Biochemist: A histidine on one of the target's helices takes two hydrogen bonds from our antibody Fv, one from each chain. The target is a phage gp6-like head-tail connector protein from Pseudomonadota.

Its sequence is: MNLVTLEQAKEHLRVDGNDEDDLIQLKLDAAHEQAVQYLNRSVYDTQAEVDAAVDEDRPMVVNASVKTAILLTLGHLYANRETADIPDGARALLTPWRIHWGV

The starting Fv is: VH: QVQLVQSGAEVKKPGASVKVSCKAFGYTFTDYHLHWVRQAPGQGLEWVGWINPDSGETNYAQKFQGRVTMTRDTSISTAYMELSRLRSDDTAVYYCARFDLEDHKADIWGQGTMVTVSS VL: DIQMTQSPSSVSASVGDRVTIACRASESDVNIINWYQQRPGKAPQLLIYANILLQSGVPSRFSGSGSGTDFTLTINSLQPEDFATYYCQQQNLRSATFGGGTKLEIK

Backbone model:
């Protein structure tokens, strides 16, 4: 699932041409997975997709904050930075939409 | 204390070059990119380019390509911006700014260096 | 090249007013926008990053909003120290572009 398209990723990275498409797609997939893992919920492009996700706990429609968090994380991964966590700004953008387990 | 301290004001003639320095204090110099931004008198902010102090990699705004060179000396935590073939419309305050690549933000700015180009 | 169109170029307002400043990106619909404040004779200071996130130490009366190509900085209940020039900035991984600025003046 690519909530940010490869074309949008390349626009953000300012990459011309197609020589790095496989690498960028791999890092975009990783950024998406990190965002979804932090949110603890599935994220879809449309309400119809959310409605069709009958076996999932509180799926959501993607919003600008999630997309921006994916872009920040992608930029971090593309610049060959390594970290145990997503960028602080990405976490801040995702936190309001995160599902938490109660005590 | 995190800060960026820039070199003093310069007066140059058209056709000359200028080299502005930016010394970093209170943080690991190679962990952040360093952006250069200028502001002509009474005008807005204009991005000039950046340098990654760790690798030395640079990227310049198209307007400055071929006239600007950004370098650094990691042993003294100092970045430099050199602008050549100066014109009167290069008269501006030149800022360096620490750039947090992870959050895509310029969070610490130098005090600025006035460069005046006049005959 | 991305161009950032910022409006208005100036605005007059009174202490306590609510002011909005608009910024539009010319090319991409996937934009990261920062907002800076610049007081006369001073370096710019970061207010908002990643479209909506408040920089540490910035008062909560400042907020960012928008997505895609259209973005807004809002200042609720203006204070005397808020009379300054404000810049939006589009930030890609490898490049940046500032808007033309908005001068906020006391009425």
């Amino acid at each position: 699932m690519n909530l940010v398209t490869l074309e949008q990723a390349k626009e953000h990275l300012r990459v011309d041409g197609n020589d790095e498409d496989d690498l960028i797609q791999l890092k975009l997939d990783a950024a998406h997975e990190q965002a979804v893992q932090y949110l603890n919920r599935s994220v879809y492009d449309t309400q119809a997709e959310v409605d069709a996700a009958v076996d999932e706990d509180r799926p959501m429609v993607v919003n600008a904050s999630v997309k921006t968090a994916i872009l920040l994380t992608l930029g971090h991964l593309y610049a060959n930075r390594e970290t145990a966590d997503i960028p602080d700004g990405a976490r801040a953008l995702l936190t309001p939409w995160r599902i938490h387990w109660g005590v | 204390q995190v800060q960026l301290v820039q070199s003093g004001a310069e007066v140059k003639k058209p056709g000359a070059s200028v080299k502005v320095s930016c010394k970093a204090f209170g943080y690991t110099f190679t962990d952040y990119h360093l952006h250069w931004v200028r502001q002509a008198p009474g005008q807005g902010l204009e991005w000039v380019g950046w340098i990654n102090p760790d690798s030395g990699e640079t990227n310049y705004a198209q307007k400055f390509q071929g006239r600007v060179t950004m370098t650094r000396d990691t042993s003294i935590s100092t970045a430099y911006m050199e602008l050549s073939r100066l014109r009167s419309d290069d008269t501006a305050v030149y800022y360096c700014a620490r750039f947090d690549l992870e959050d895509h933000k310029a969070d610490i700015w130098g005090q600025g260096t006035m460069v005046t180009v006049s005959s | 090249d991305i161009q950032m169109t910022q409006s208005p170029s100036s605005v007059s307002a009174s202490v306590g007013d609510r002011v909005t400043i608009a910024c539009r990106a010319s090319e991409s619909d996937v934009n990261i926008i920062n907002w800076y404040q610049q007081r006369p004779g001073k370096a710019p200071q970061l207010l908002i990053y990643a479209n909506i996130l408040l920089q540490s130490g910035v008062p909560s009366r400042f907020s960012g909003s928008g997505s895609g190509t259209d973005f807004t900085l809002t200042i609720n209940s203006l204070q005397p120290e808020d009379f300054a020039t404000y810049y939006c900035q589009q930030q890609n991984l490898r490049s940046a572009t500032f808007g033309g600025g908005t001068k906020l003046e006391i009425k």

What surrounds that histidine?

Structural biologist: That is His12, beside Glu11 and Arg14 and near a helical surface bearing Leu71, Leu72 and Leu93. Target residues have no prefix, while the antibody's take H: or L:, numbered sequentially along each chain. Every structure and binding effect here is predicted, not measured.

Biochemist: In CDR-H3, H:Glu102 rests against His76 and Pro87. Tell me if H:E102Y compromises binding.

Structural biologist: No, predicted binding is intact, though no better, so the start remains the running best. Tyrosine meets the same two residues, which suggests they don't require an acidic partner.

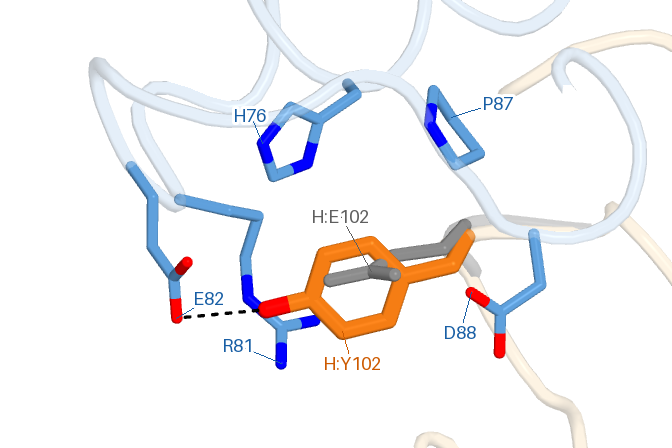
H:E102Y near His76, Pro87 and Asp88, with the old side chain gray, the new one orange and target residues blue. The close-ups each come from a single predicted structure, whose polar contacts are dashed; the text counts only contacts that most of the models share.

Biochemist: L:Ile52, in CDR-L2, lies against the target's Leu93. Assuming the L:I52V variant were built, would it beat the running best?

Structural biologist: Probably not; it is predicted to fall far short. No reliable bound arrangement emerges. Losing a methyl group may loosen the contact with Leu93 in this design, but that hardly explains so large a drop.

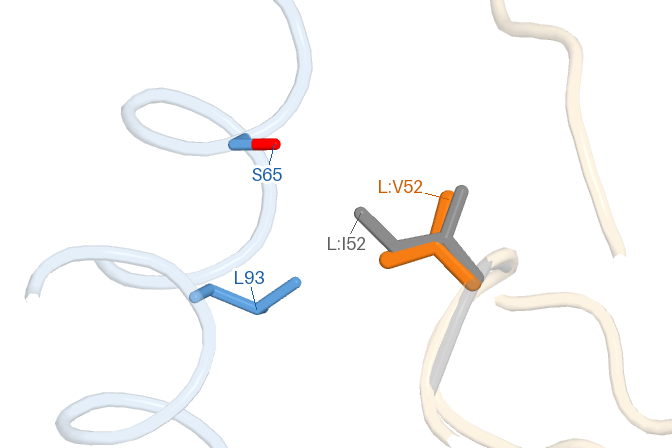
L:I52V laid onto the earlier design's pose, beside Ser65 and Leu93.

Biochemist: L:Asn92, in CDR-L3, leans on Arg14. Does L:N92A leave binding unchanged?

Structural biologist: No, predicted binding goes up, and this becomes the running best. Alanine still touches Arg14, which gains a hydrogen bond with L:Gln90. H:His104 reaches Gly75 and L:Ile32 reaches Leu71, while H:Asp31 loses its backbone hydrogen bond to Arg81 and H:Glu102 leaves His76. The smaller side chain probably lets the loop settle around Arg14.

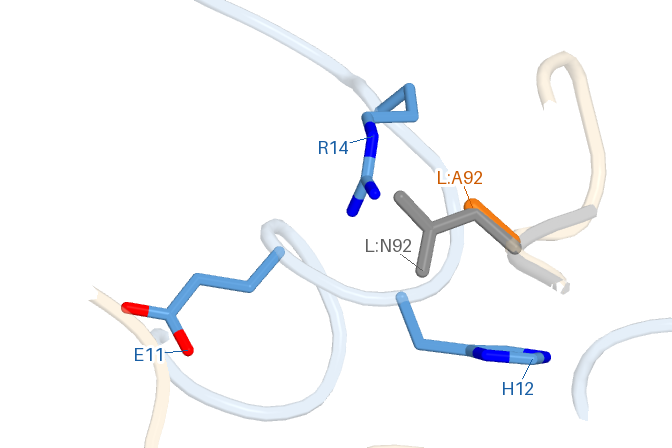
L:N92A with the target's Glu11, His12 and Arg14.

Biochemist: H:Glu102 now touches Pro87 and sits near Asp88, another negative charge. Suppose I say H:E102M would impair recognition. True?

Structural biologist: Not true; modelled recognition stays steady, and glutamate is kept. Methionine contacts both His76 and Pro87 and removes the pairing of like charges, so that repulsion seems to cost little.

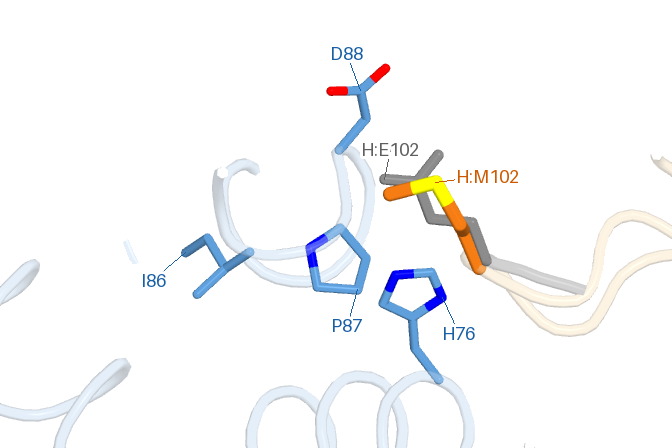
H:E102M among His76, Ile86, Pro87 and Asp88.

Biochemist: L:Asp29, in CDR-L1, only grazes Gln8. Would L:D29T hurt how the antibody sticks?

Structural biologist: No real effect is expected, and the running best stands. Threonine makes a hydrogen bond to Glu11, but such a bond may do little more than replace one with water.

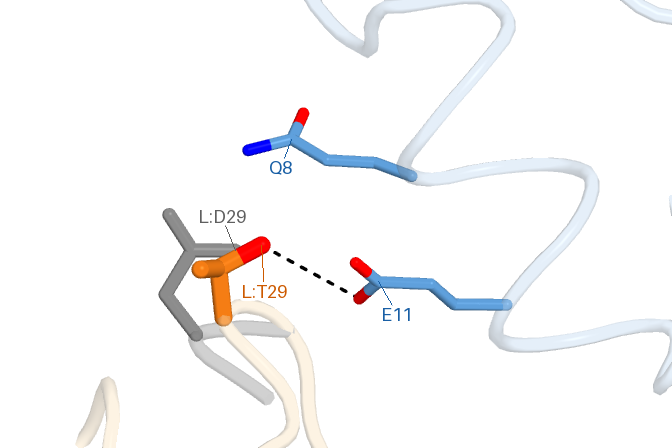
L:D29T beside Gln8 and Glu11.

Biochemist: H:His104, in CDR-H3, hydrogen-bonds to His12 and lies against Leu72 and Gly75. Tell me if H:H104I compromises binding.

Structural biologist: No, computed binding is about the same, so histidine stays. Isoleucine keeps only Leu72. Meanwhile H:Glu102 shifts from Pro87 and Asp88 toward His76, and L:Ser28 settles against Glu11. The hydrogen bond to His12 looks dispensable, perhaps because those adjustments compensate.

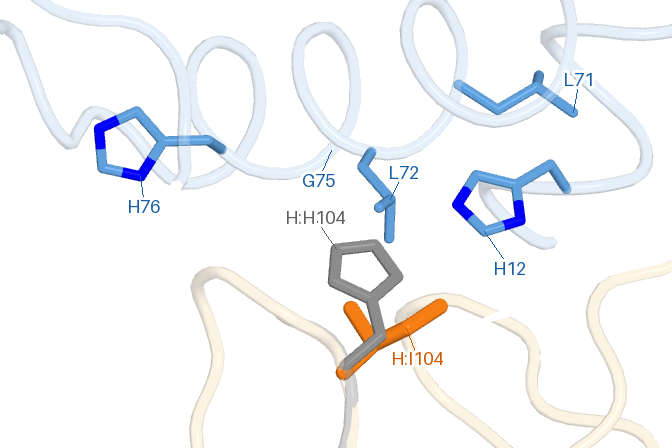
H:H104I with His12, Leu72 and Gly75.

Biochemist: L:Glu27, in CDR-L1, has only glancing contact with Glu11. If the L:E27G variant were built, would it beat the running best?

Structural biologist: Probably not; they are predicted to be even, and the mutation is set aside. Glycine skims Glu11 just as lightly, so the side chain apparently contributes little.

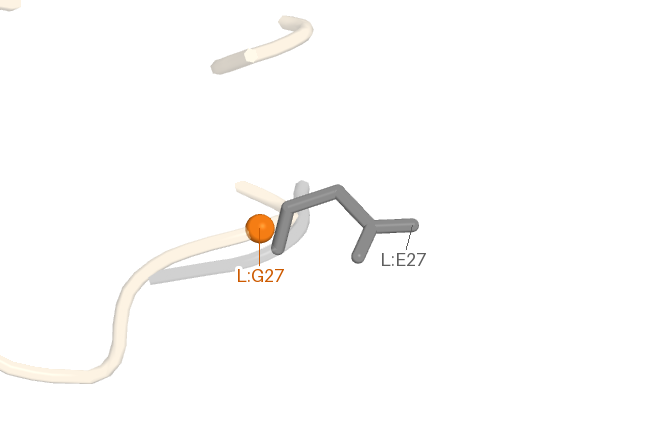
L:E27G, with no target residue close enough to be drawn.

Biochemist: L:Ala50, in CDR-L2, sits just within reach of Thr68, Leu72 and Leu93. Does L:A50I leave binding unchanged?

Structural biologist: No, predicted binding goes down sharply, and the variant cannot be placed on the target with confidence. Nearby leucines would ordinarily suit isoleucine, but there may be no room for anything beyond a methyl group.

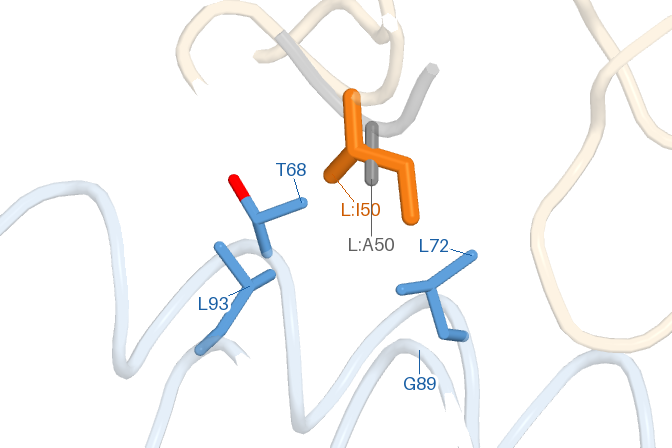
L:A50I amid Thr68, Leu72, Gly89 and Leu93.

Biochemist: Take that same alanine, brushing the same three residues. L:A50S would impair recognition: true?

Structural biologist: True, and severely, in the prediction. Again there is no trustworthy pose to inspect. Serine adds only a hydroxyl, which may be costly to bury beside leucines. With both replacements faring so badly, I infer a need for something small and nonpolar. Alanine stays.

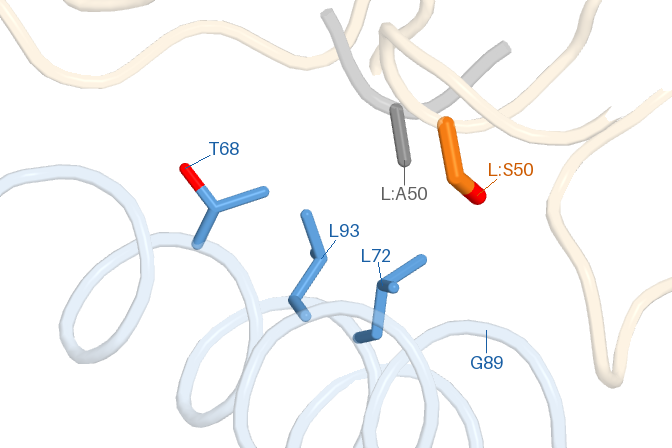
L:A50S amid Thr68, Leu72, Gly89 and Leu93.

Biochemist: L:Arg94, in CDR-L3, lies along Tyr78 and hydrogen-bonds to it. Would L:R94W hurt the antibody's grip?

Structural biologist: No, the prediction shows no real effect, so arginine remains. Tryptophan gives up Tyr78 and rests on Ala79, while H:Glu102 trades Pro87 for His76. The new nonpolar contact may roughly repay what is lost.

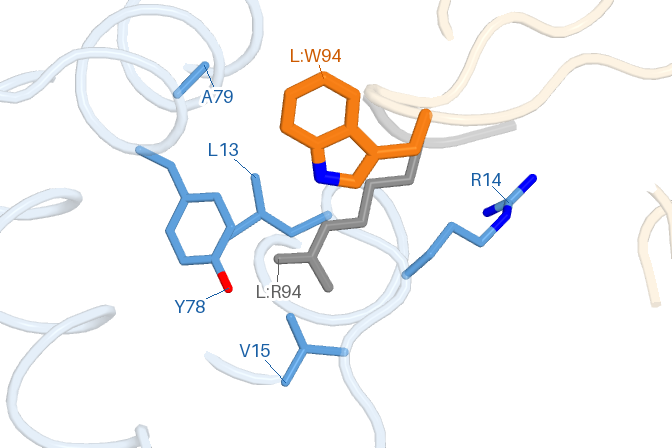
L:R94W near Leu13, Arg14, Tyr78 and Ala79.

Biochemist: The framework residue L:Tyr49 scarcely reaches Gly89. Tell me if L:Y49T compromises binding.

Structural biologist: Yes, predicted binding is compromised. Threonine has no consistent target contact. L:Ala50 meets Gly89, and H:Asp103 hydrogen-bonds to the backbone of Asp88 while approaching its negative charge. Elsewhere L:Val30 loses Gln8, L:Ile32 loses Leu71, and L:Asn51 loses its hydrogen bond to Thr68. The tyrosine, which is retained, may help set how the light chain sits.

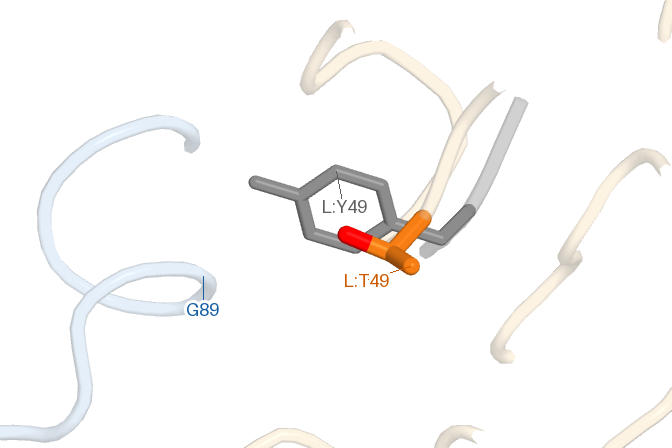
L:Y49T beside the target's Gly89.

Biochemist: Return to H:His104, with its bond to His12 and its contacts with Leu72 and Gly75. Assuming H:H104F were built, would it beat the running best?

Structural biologist: Probably not; it is expected to fall short, so histidine is kept. Phenylalanine touches all three residues but cannot make the hydrogen bond, and L:Leu93 loses contact with Gly75. Isoleucine also lacks that bond and does no harm, so I suspect the larger ring crowds the site and nudges CDR-L3.

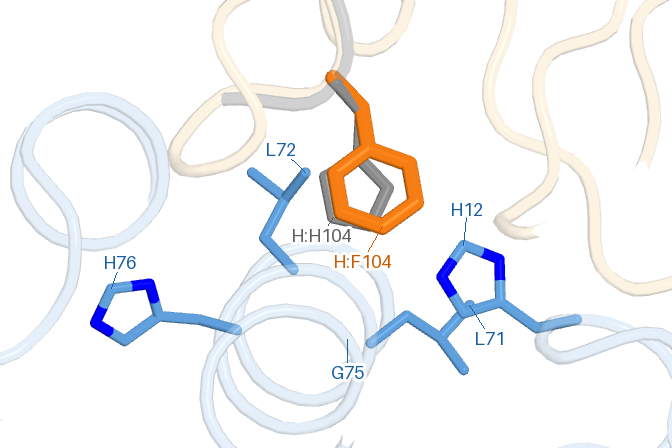
H:H104F with His12, Leu72 and Gly75.

Biochemist: L:Val30, in CDR-L1, sits against Gln8 and Leu71. Does L:V30L leave binding unchanged?

Structural biologist: No, computed binding goes up, and the mutation joins L:N92A in the running best. Leucine keeps both contacts and extends to Val4 and Lys67. Its extra reach probably covers nonpolar surface that valine leaves open, including the hydrocarbon part of the lysine side chain.

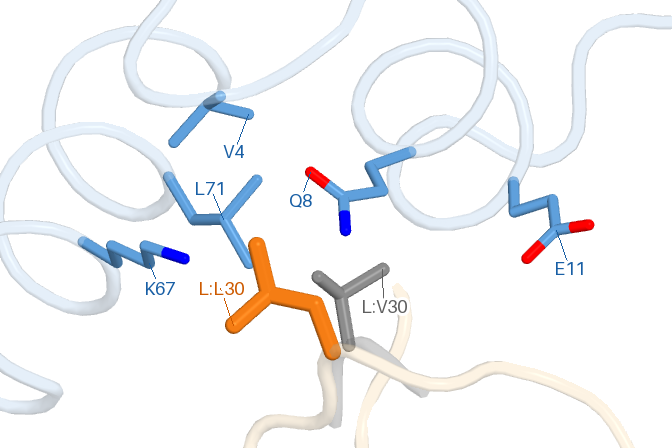
L:V30L among Val4, Gln8, Lys67 and Leu71.

Biochemist: L:Ala92 rests on Arg14. Say I claim L:A92V would impair recognition. Is that true?

Structural biologist: True, predicted recognition is badly impaired, and alanine stays. Valine touches His12 as well as Arg14, but the hydrogen bond between L:Gln90 and Arg14 disappears. That bond is also absent with asparagine here, so larger side chains, polar or not, seem to disturb the fit around the arginine.

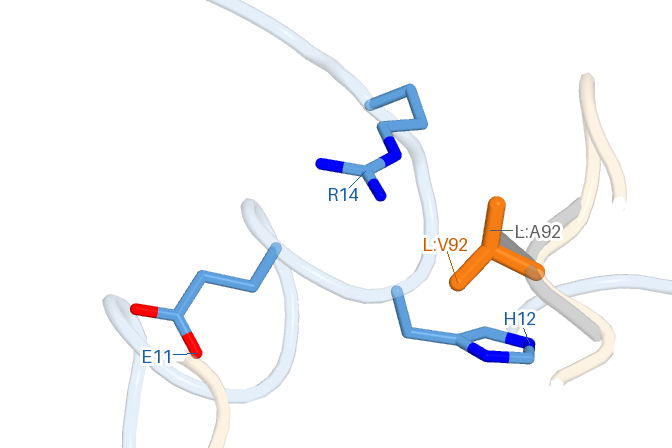
L:A92V with Glu11, His12 and Arg14.

Biochemist: L:Leu30 now spans Val4, Gln8, Lys67 and Leu71. Would L:L30Q hurt how the antibody sticks?

Structural biologist: Yes, it's predicted to hurt, so leucine is retained. Glutamine still meets Gln8, Lys67 and Leu71 but loses Val4. Length alone appears insufficient, as a polar amide is probably a poor partner for this partly greasy patch.

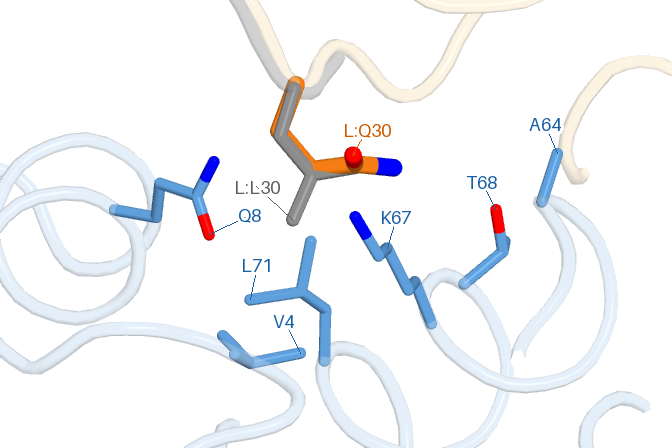
L:L30Q among Val4, Gln8, Lys67 and Leu71.

Biochemist: In the same loop, L:Ser28 hydrogen-bonds to Glu11. Tell me whether L:S28N compromises binding.

Structural biologist: No, modelled binding is intact, with no gain to displace serine. Asparagine lies against Glu11 without the hydrogen bond, which suggests that this bond is replaceable.

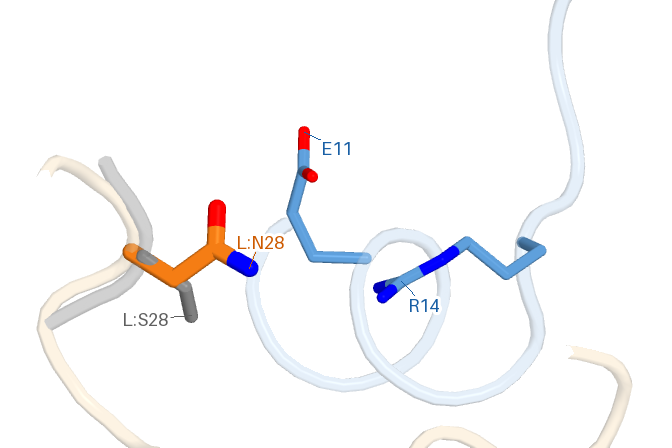
L:S28N near Glu11 and Arg14.

Biochemist: H:His33, in CDR-H1, makes no lasting contact with the target. If H:H33W were built, would it beat the running best?

Structural biologist: Most likely, yes; it is predicted to bind better and becomes the running best. Tryptophan reaches Ala79, and L:Arg94 gains a contact with Leu13. The broad indole ring presumably bridges a gap that histidine cannot, covering the alanine's methyl group.

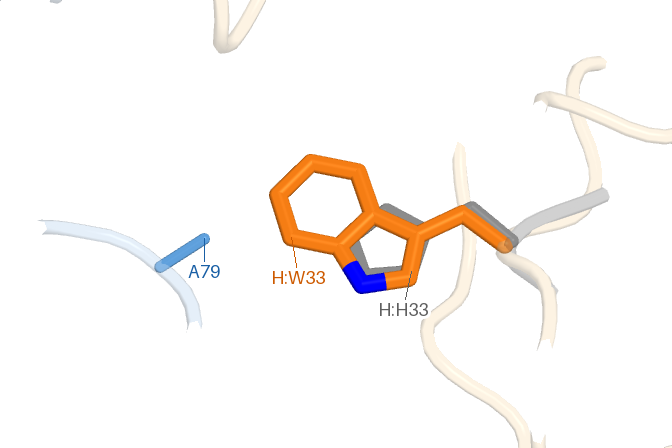
H:H33W beside the target's Ala79.

Biochemist: L:Ile52 still lies against the target's Leu93. On this running best, does L:I52V leave binding unchanged?

Structural biologist: Yes, predicted binding is essentially unchanged, and isoleucine is kept. Valine only brushes Leu93. The same mutation does far worse in the starting design, so contacts added since may make the antibody less dependent on this one.

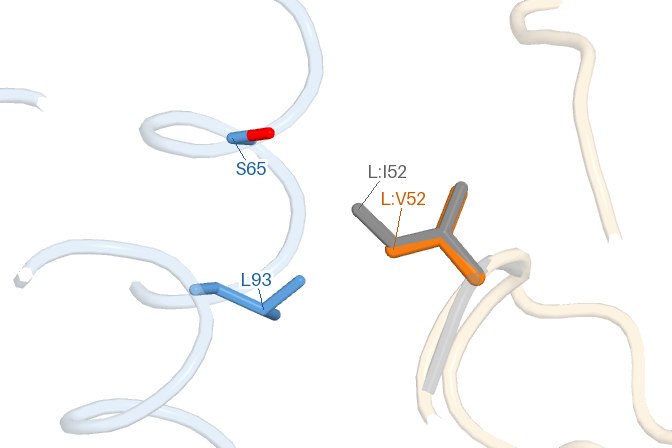
L:I52V beside Ser65 and Leu93.

Biochemist: Which design comes out best overall?

Structural biologist: The one carrying L:N92A+L:V30L+H:H33W. It is predicted to bind far better than the start, although confidence in its modelled interface is only moderate.

Its sequence is: VH: QVQLVQSGAEVKKPGASVKVSCKAFGYTFTDYWLHWVRQAPGQGLEWVGWINPDSGETNYAQKFQGRVTMTRDTSISTAYMELSRLRSDDTAVYYCARFDLEDHKADIWGQGTMVTVSS VL: DIQMTQSPSSVSASVGDRVTIACRASESDLNIINWYQQRPGKAPQLLIYANILLQSGVPSRFSGSGSGTDFTLTINSLQPEDFATYYCQQQALRSATFGGGTKLEIK

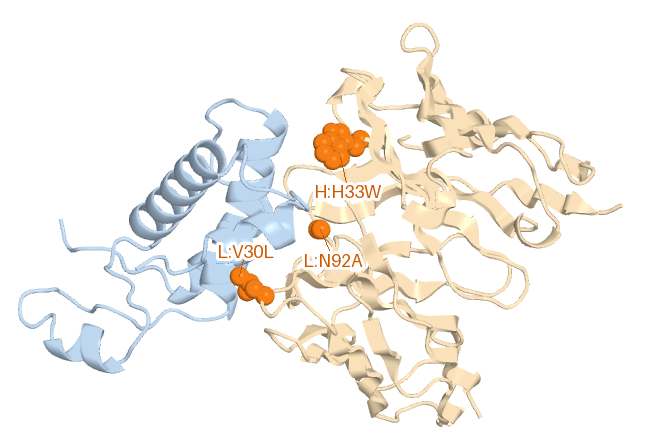
The whole final complex, with the target pale blue, the antibody pale orange and the side chains that differ from the start as orange spheres.

Biochemist: So what does this target want from a binder?

Structural biologist: The predictions favor nonpolar side chains fitted closely to its helices: leucine at L:30 for Val4 and Leu71, and tryptophan at H:33 for Ala79. In the model, L:Ile32 covers His12, Thr68, Leu71 and Leu72, while L:Ile52 and L:Leu53 cover Leu93. His12 hydrogen-bonds with H:His104 and, backbone to backbone, with L:Leu93, and Arg14 is held by L:Gln90 and L:Ser95.

They also favor alanine at L:50 and L:92, where space looks tight, and tyrosine at L:49, despite its faint direct contact. They count against a polar amide at L:30 and phenylalanine at H:104, and shortening L:52 is tolerated only in the improved design. The replacements tried at H:102, L:27, L:28, L:29 and L:94 make little predicted difference.